A binder at this site had to cover exposed hydrophobic side chains on a set of helices while also satisfying an adjoining loop rich in glutamate. Nonpolar surface benefits from being shielded from water, whereas charged and backbone groups need new partners when their water is displaced. The target was a HAMP domain-containing protein from Methanospirillum, and the binder was a nanobody. All complexes were modeled, and all binding outcomes were predicted rather than measured.

Target sequence: MNQEGDVNRLLGEVNSLAAHISEGRLFERLDISVYEGLDREIREEINALINAALLPYQFMAEKIRVISTGEIPDRIEEEFSGAFEDTRNNLNQCIDAINLLVSDGLLLTKAMEDGRLDIRTDAGRHQASSVQSSRALIVLLMR

Starting nanobody: QVQLQESGGGLVQAGGSLRLSCAASGNTDRTKIMGWYRQAPGKEREFVAAITTGGDTIYADSVKGRFTISRDNAKNTVYLQMNSLKPEDTAVYYCASLNSGYWGQGTQVTVSS

A model of the two together, with the target as the first chain:
């Protein structure tokens, strides 16, 4: 295969992959198994570029999916850089806030079971954001 | 350059279990995100699971609750525990380094009814 044919094949493969990614098929990659030398190296670097752009998103999206089912996921432990790290931190903070809300709800449920009518989520036990969540839970329960 | 060696494939009856291993050697910077894909005859290659060095995981819907991906960072080895196997799980399973785009040669898993 001459260089012009090799470049045309790569262009076709990249165009097809880009179309599939735009349709939401985010785990597809260029096949490197049938290539050697520069043809293989170029495809490896393109795949690495795609992974750098998409894999942080995919791990974060999985945490969001778990939350959408009503479950509480574990925090993301893998460190990222730049904007991905900012998003990771924000998502971990959301997970933490959800855990505190559930903890307050379990405390109130136990108090109701034990007949302790003086137990409410105490605003003084939590940070400012937790205070707002606790107040919302109390209002919901009083309705 | 990274090299991936799969092992643990074989024949198992439906409802059974199998554990795949993938030993990675070479540049450890290229093995930070590892995973598994599979391909049944006449079908497109399908994502199965991925795991980061930090232990974060994602799974395809078809295997959630039945398959567990794990890794031993000291050995640079990734595992796929496959429980409650179904004939539909029959495929060649490929280990992959997702952050570098490398693939192993694959190991055959056959689930008989």
């Amino acid at each position: 295969m001459n260089q012009e044919g090799d470049v045309n094949r790569l262009l076709g493969e990249v165009n097809s992959l880009a179309a599939h990614i735009s349709e939401g098929r985010l785990f597809e990659r260029l096949d490197i198994s049938v290539y050697e030398g520069l043809d293989r190296e170029i495809r490896e670097e393109i795949n690495a570029l795609i992974n750098a752009a998409l894999l942080p998103y995919q791990f974060m999206a999985e945490k969001i999916r778990v939350i959408s089912t009503g479950e509480i996921p574990d925090r993301i432990e893998e460190e990222f850089s730049g904007a991905f790290e900012d998003t990771r931190n924000n998502l971990n903070q959301c997970i933490d806030a959800i855990n505190l809300l559930v903890s307050d709800g379990l405390l109130l449920t136990k108090a109701m079971e034990d007949g302790r009518l003086d137990i409410r989520t105490d605003a003084g036990r939590h940070q400012a954001s937790s205070v707002q969540s606790s107040r919302a839970l109390i209002v919901l329960l009083m309705r | 350059q990274v090299q991936l060696q799969e092992s643990g494939g074989g024949l198992v009856q439906a409802g059974g279990s199998l554990r795949l291993s993938c030993a990675a050697s070479g540049n450890t910077d290229r093995t930070k995100i590892m995973g598994w894909y599979r391909q049944a005859p006449g079908k497109e290659r399908e994502f199965v699971a991925a795991i980061t060095t930090g232990g974060d995981t994602i799974y395809a819907d078809s295997v959630k609750g039945r398959f567990t991906i794990s890794r031993d960072n000291a050995k640079n080895t990734v595992y796929l525990q496959m429980n409650s196997l179904k004939p539909e799980d029959t495929a060649v399973y490929y280990c992959a380094s997702l952050n570098s785009g490398y693939w192993g040669q694959g190991t055959q898993v056959t689930v008989s009814s």

Numbering ran sequentially along each chain, not by an antibody scheme. Each mutant was compared with the template, the best design up to that point.

The first mutant changed Asp56 to Asn and Ile58 to Lys in the binder's CDR2 loop, and Gly101 to Asp in CDR3. On the target, Asp56 had touched Phe59, Ile76 and the Glu78 backbone, Ile58 had rested against Phe27, Gln58 and Phe59, and Gly101 had grazed Ile32 and Asn47. This mutant was predicted to be a far poorer binder. It could not be placed reliably, so no single edit could be blamed.

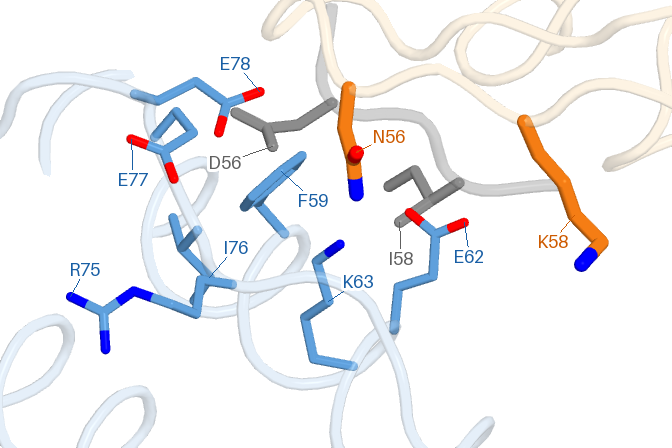
Asp56 to Asn and Ile58 to Lys near target Phe59, Ile76 and Glu78, with old side chains gray, new ones orange and target residues blue. Only one of the repeated predictions is pictured each time, with dashes for its possible hydrogen bonds; only those that persist from model to model count as bonds in the text.

Next, Gly54 to Asn was paired with Ile58 to Asn in CDR2. The glycine's backbone had hydrogen-bonded to target Glu78. Predicted affinity diminished, and the modeled complex was too uncertain to show why.

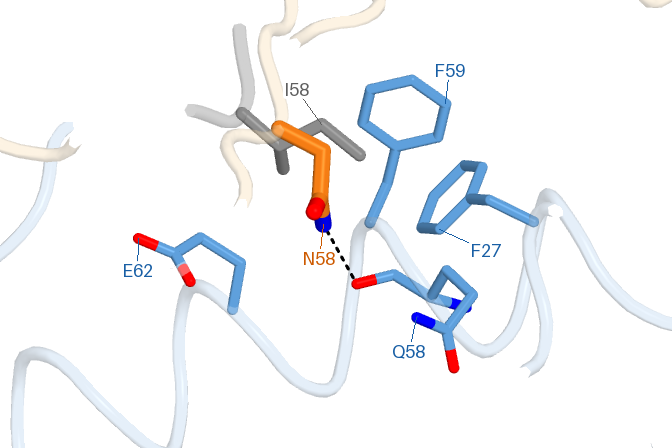
Ile58 to Asn beside target Phe27, Gln58 and Phe59.

Thr28 to Ser altered a CDR1 residue with no persistent target contact. The computed verdict was essentially no change. Serine found no partner either, which probably explained the indifference, and the starting template was kept.

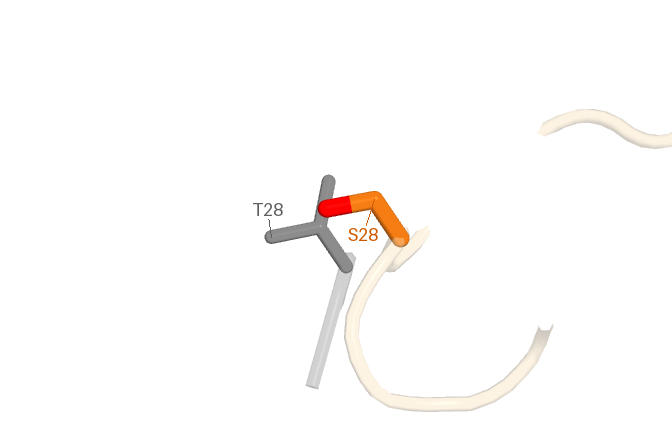
Thr28 to Ser, with no target residue near enough to draw.

Asn99 to Leu replaced a CDR3 residue that had only brushed target Asn51. The mutant was predicted to gain a great deal of affinity and became the template. Leu99 settled against target Ala52, suggesting that a nonpolar side chain could bury helix surface the amide had left unused.

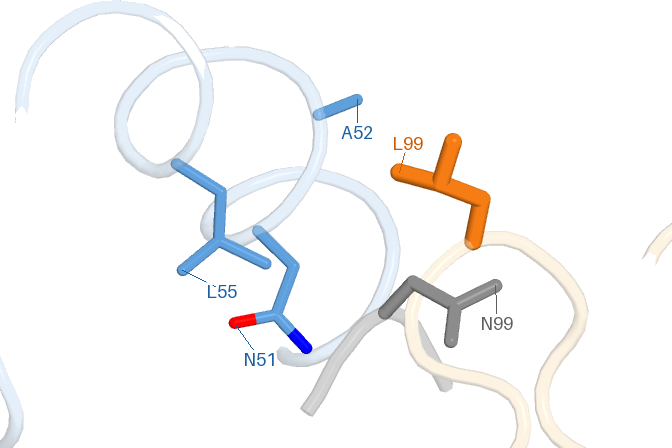
Asn99 to Leu beside target Asn51, Ala52 and Leu55.

Asp56 to Tyr enlarged a residue that lay against target Phe59 and Ile76 and hydrogen-bonded to the backbone of Glu77 and Glu78. Relative to the template, it made the modeled interaction much weaker. No dependable pose emerged, but a bulky ring plausibly could not replace a small carboxylate accepting backbone hydrogen bonds.

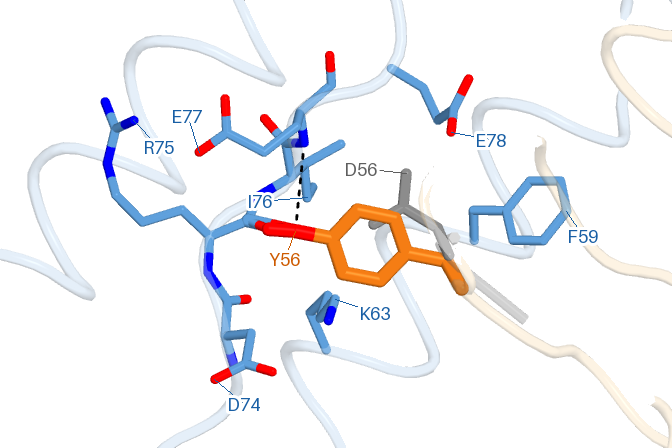
Asp56 to Tyr near target Phe59, Ile76, Glu77 and Glu78.

Ile58 to Asn was then tried alone, at a position touching target Phe27, Gln58, Phe59 and Glu62. The result was a far poorer predicted binder. Its placement was uncertain, though in the template's orientation an amide would presumably cover the two aromatic rings less well than isoleucine.

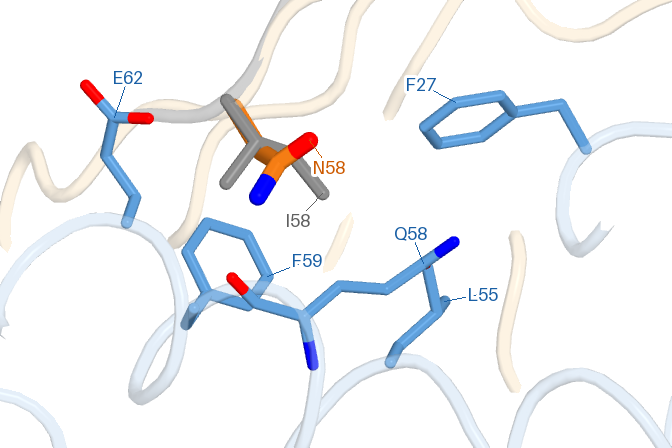
Ile58 to Asn among target Phe27, Gln58, Phe59 and Glu62.

Gly54 to Asn and Ile58 to Asn returned on the Leu99 template, where the old residues met target Glu78 and the aromatic patch, respectively. Computed affinity diminished. Asn54 lay against target Glu77 and Glu78 and added a hydrogen bond to the latter, while Asn58 bonded to the target's Gln58 backbone but lost Phe27 and Glu62. The drop was smaller than with Asn58 alone, so Asn54 may have partly compensated.

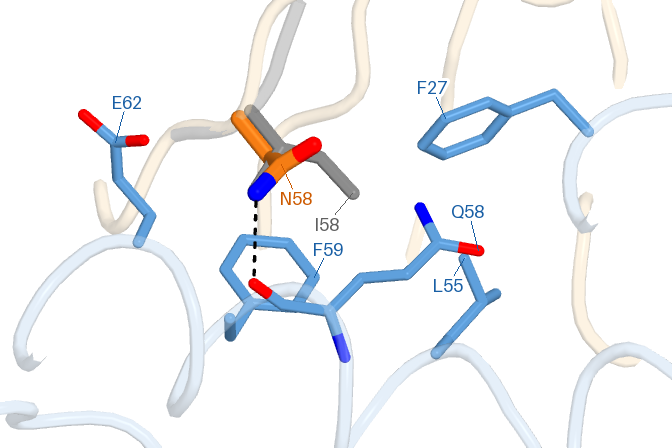
Ile58 to Asn in the double mutant, near target Phe27, Gln58 and Phe59.

Another mutant combined Asp56 to Tyr with the CDR3 edits Leu98 to Ile and Leu99 to Arg. Asp56 had held the target's acidic loop, Leu98 had contacted its Asn51 and Leu55, and Leu99 its Ala52. The predicted verdict was severe impairment. There was no trustworthy pose to interpret, although Tyr56 had already been very costly by itself.

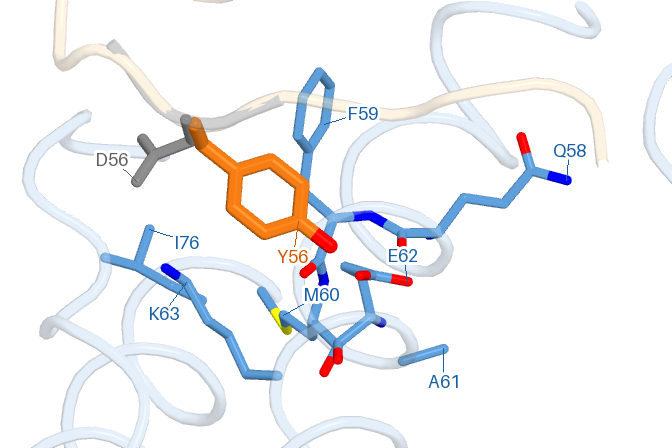
Asp56 to Tyr near target Phe59 and Ile76, with the mutant laid onto the earlier design's pose.

Gly54 to Lys came with Thr57 to Tyr, both in CDR2. Gly54 had offered only its backbone bond to target Glu78, and Thr57 had skimmed target Phe59 and Glu62. This mutant was predicted to gain affinity, and both edits entered the template. Lys54 kept the backbone bond and lay along Glu77 and Glu78, while Tyr57 remained peripheral. A long, positive side chain beside an acidic loop seemed the likelier contributor, but the edits were not separated here.

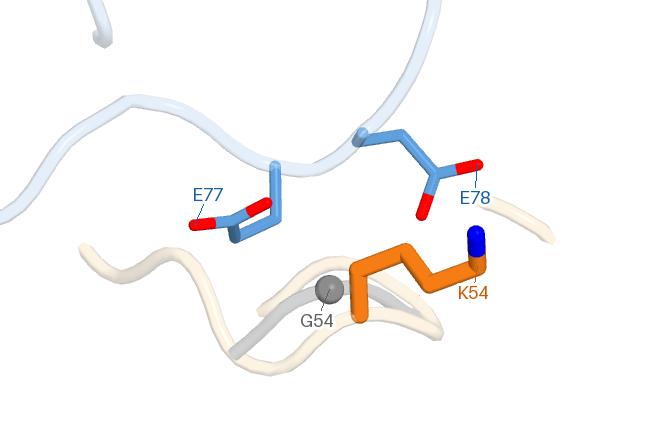
Gly54 to Lys beside target Glu77 and Glu78.

Tyr57 to Asp, Leu98 to Ile and, also in CDR3, Tyr102 to Arg followed together. Leu98 had engaged target Asn51 and Leu55, while the tyrosines had made only glancing contacts, Tyr102 with target Glu44. The edits made the modeled interaction weaker. Arg102 formed a salt bridge with that glutamate and Ile98 kept both partners, but binder Leu99 came off target Ala52. An exposed ion pair may not have repaid the lost packing.

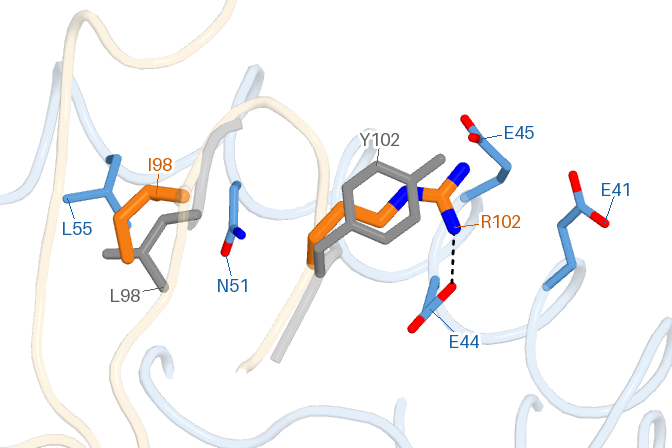
Leu98 to Ile and Tyr102 to Arg near target Glu44, Asn51 and Leu55.

Lys54 to Asn with Ile58 to Asn replaced the side chains lying on the target's acidic loop and aromatic patch. This was expected to be a far poorer binder than the template. No convincing pose was found, but the loss echoed that of Asn58 alone.

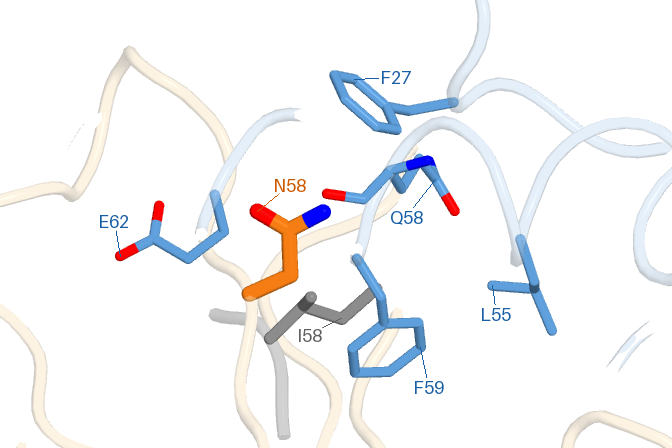
Ile58 to Asn near target Phe27, Leu55 and Phe59.

Arg30 to Gly, at a CDR1 position without a lasting contact, was also paired with Ile58 to Asn on the aromatic patch. Predicted affinity fell sharply. Gly30 remained unengaged, and Asn58 touched only target Phe59, giving up Phe27, Gln58 and Glu62. That uncompensated loss was the probable cause.

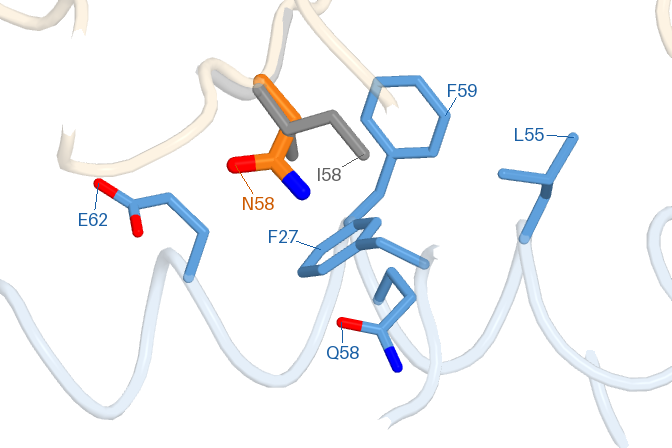
Ile58 to Asn with target Phe27, Gln58, Phe59 and Glu62.

Asp56 to Ser shortened the side chain that held the backbone of target Glu77 and Glu78 despite Glu78's nearby negative charge. The computed verdict was severe impairment. Ser56 still reached target Phe59 and Glu78 but lost Ile76 and Glu77, and binder Lys32 lost its contacts with the loop. Aspartate's fit apparently mattered more than relieving the repulsion.

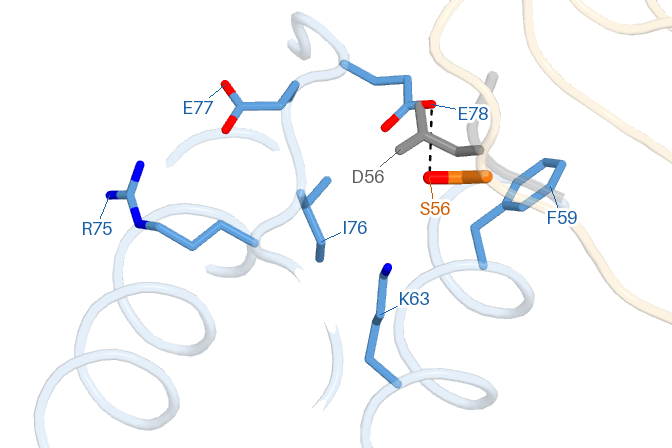
Asp56 to Ser beside target Phe59, Ile76, Glu77 and Glu78.

Lys32 to Gly in CDR1 was combined with Leu98 to Ile and Ser100 to Tyr in CDR3. On the target, Lys32 had formed a salt bridge with Glu78 and bonded to the Glu79 backbone, Leu98 had met Asn51 and Leu55, and Ser100 had grazed Glu45 and Ala48. The mutant was predicted to lose much affinity. Neither Gly32 nor Tyr100 held a contact, and Ile98 lacked the backbone bond to Asn51, so losses at both loop and helix may have contributed.

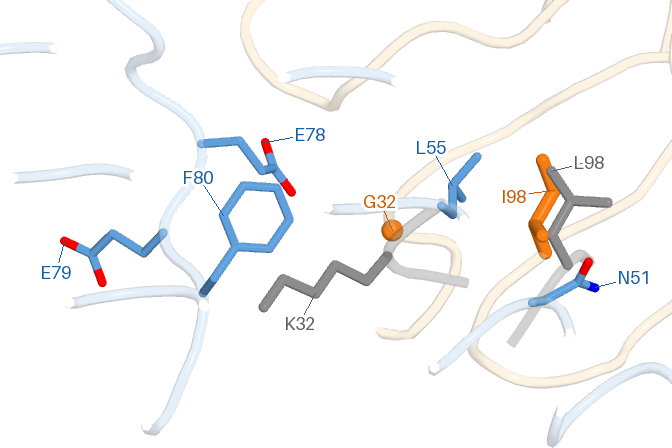
Leu98 to Ile and Lys32 to Gly near target Asn51, Leu55, Glu78 and Glu79.

Thr53 to Ser in CDR2 arrived with Ile58 to Asn and Leu98 to Asn. Thr53 had hydrogen-bonded to target Glu78, Ile58 had covered the aromatic patch, and Leu98 had contacted target Asn51 and Leu55. Together the edits made the predicted interaction stronger, and all three were carried forward.

The nanobody shifted on the target. Ser53 preserved the bonds to Glu78. Asn58 now hydrogen-bonded to target Lys63 and the Phe59 backbone, and Asn98 made a backbone-to-backbone bond with target Ala52 while still touching Leu55. Binder Ile33 traded target Leu55 for Pro56 and Phe80, and binder Lys32 lost its salt bridge but also reached Phe80. The shift probably gave Asn58 polar partners that it had lacked in earlier mutants, although no edit could be credited alone.

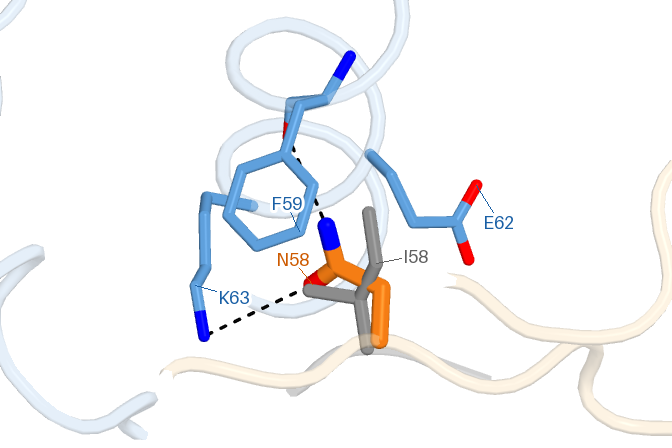
Ile58 to Asn near target Phe59, Glu62 and Lys63, with the old binder laid onto the new pose.

Thr28 to Ser was then paired with Lys54 to Asn. Thr28 still had no regular partner, whereas Lys54 lay along target Glu77 and Glu78. The mutant was a far poorer predicted binder. Ser28 stayed unengaged, and Asn54 added a hydrogen bond to Glu78 but lost Glu77. Because Ser28 had earlier been neutral, losing lysine's reach and charge was the likelier cause.

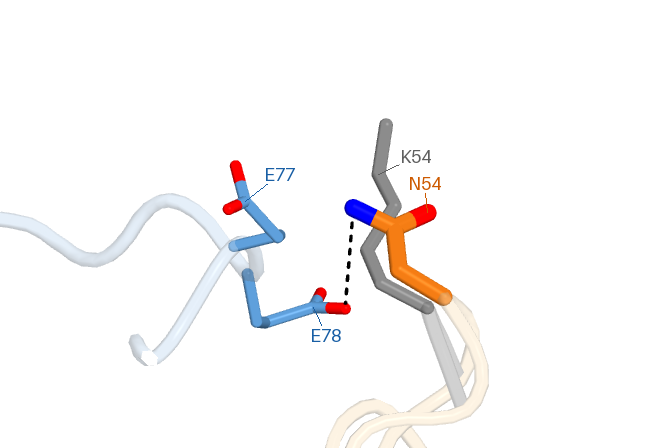
Lys54 to Asn beside target Glu77 and Glu78.

The best design therefore carried Thr53 to Ser, Gly54 to Lys, Thr57 to Tyr, Ile58 to Asn, Leu98 to Asn and Asn99 to Leu. Its interface was modeled with confidence, and it was predicted to bind far better than the start.

Final nanobody: QVQLQESGGGLVQAGGSLRLSCAASGNTDRTKIMGWYRQAPGKEREFVAAITSKGDYNYADSVKGRFTISRDNAKNTVYLQMNSLKPEDTAVYYCASNLSGYWGQGTQVTVSS

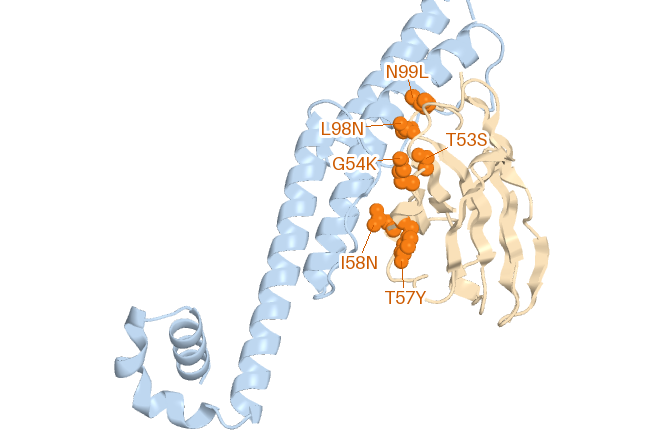
The whole final complex, with the target pale blue, the binder pale orange and side chains that differ from the start as orange spheres.

The predictions favored a binder that held the target's loop from Ile76 to Phe80 while covering its Phe27, Leu55 and Phe59. On the binder, that meant a compact aspartate at 56 for the loop backbone, a small hydroxyl side chain at 53, and lysines at 54 and probably 32. Binder Ile33 and the framework's Tyr37 and Phe47 supplied nonpolar cover, though none was tested. Leucine at 99 gave a large predicted gain, even if its contact with target Ala52 was no longer evident after the shift.

Binder position 58 depended on context. The predictions favored isoleucine in the original pose, and asparagine only alongside Ser53 and Asn98 in the shifted one. They disfavored replacing Asp56, shortening Lys54 to asparagine, and giving up nonpolar packing for an isolated hydrogen bond or salt bridge.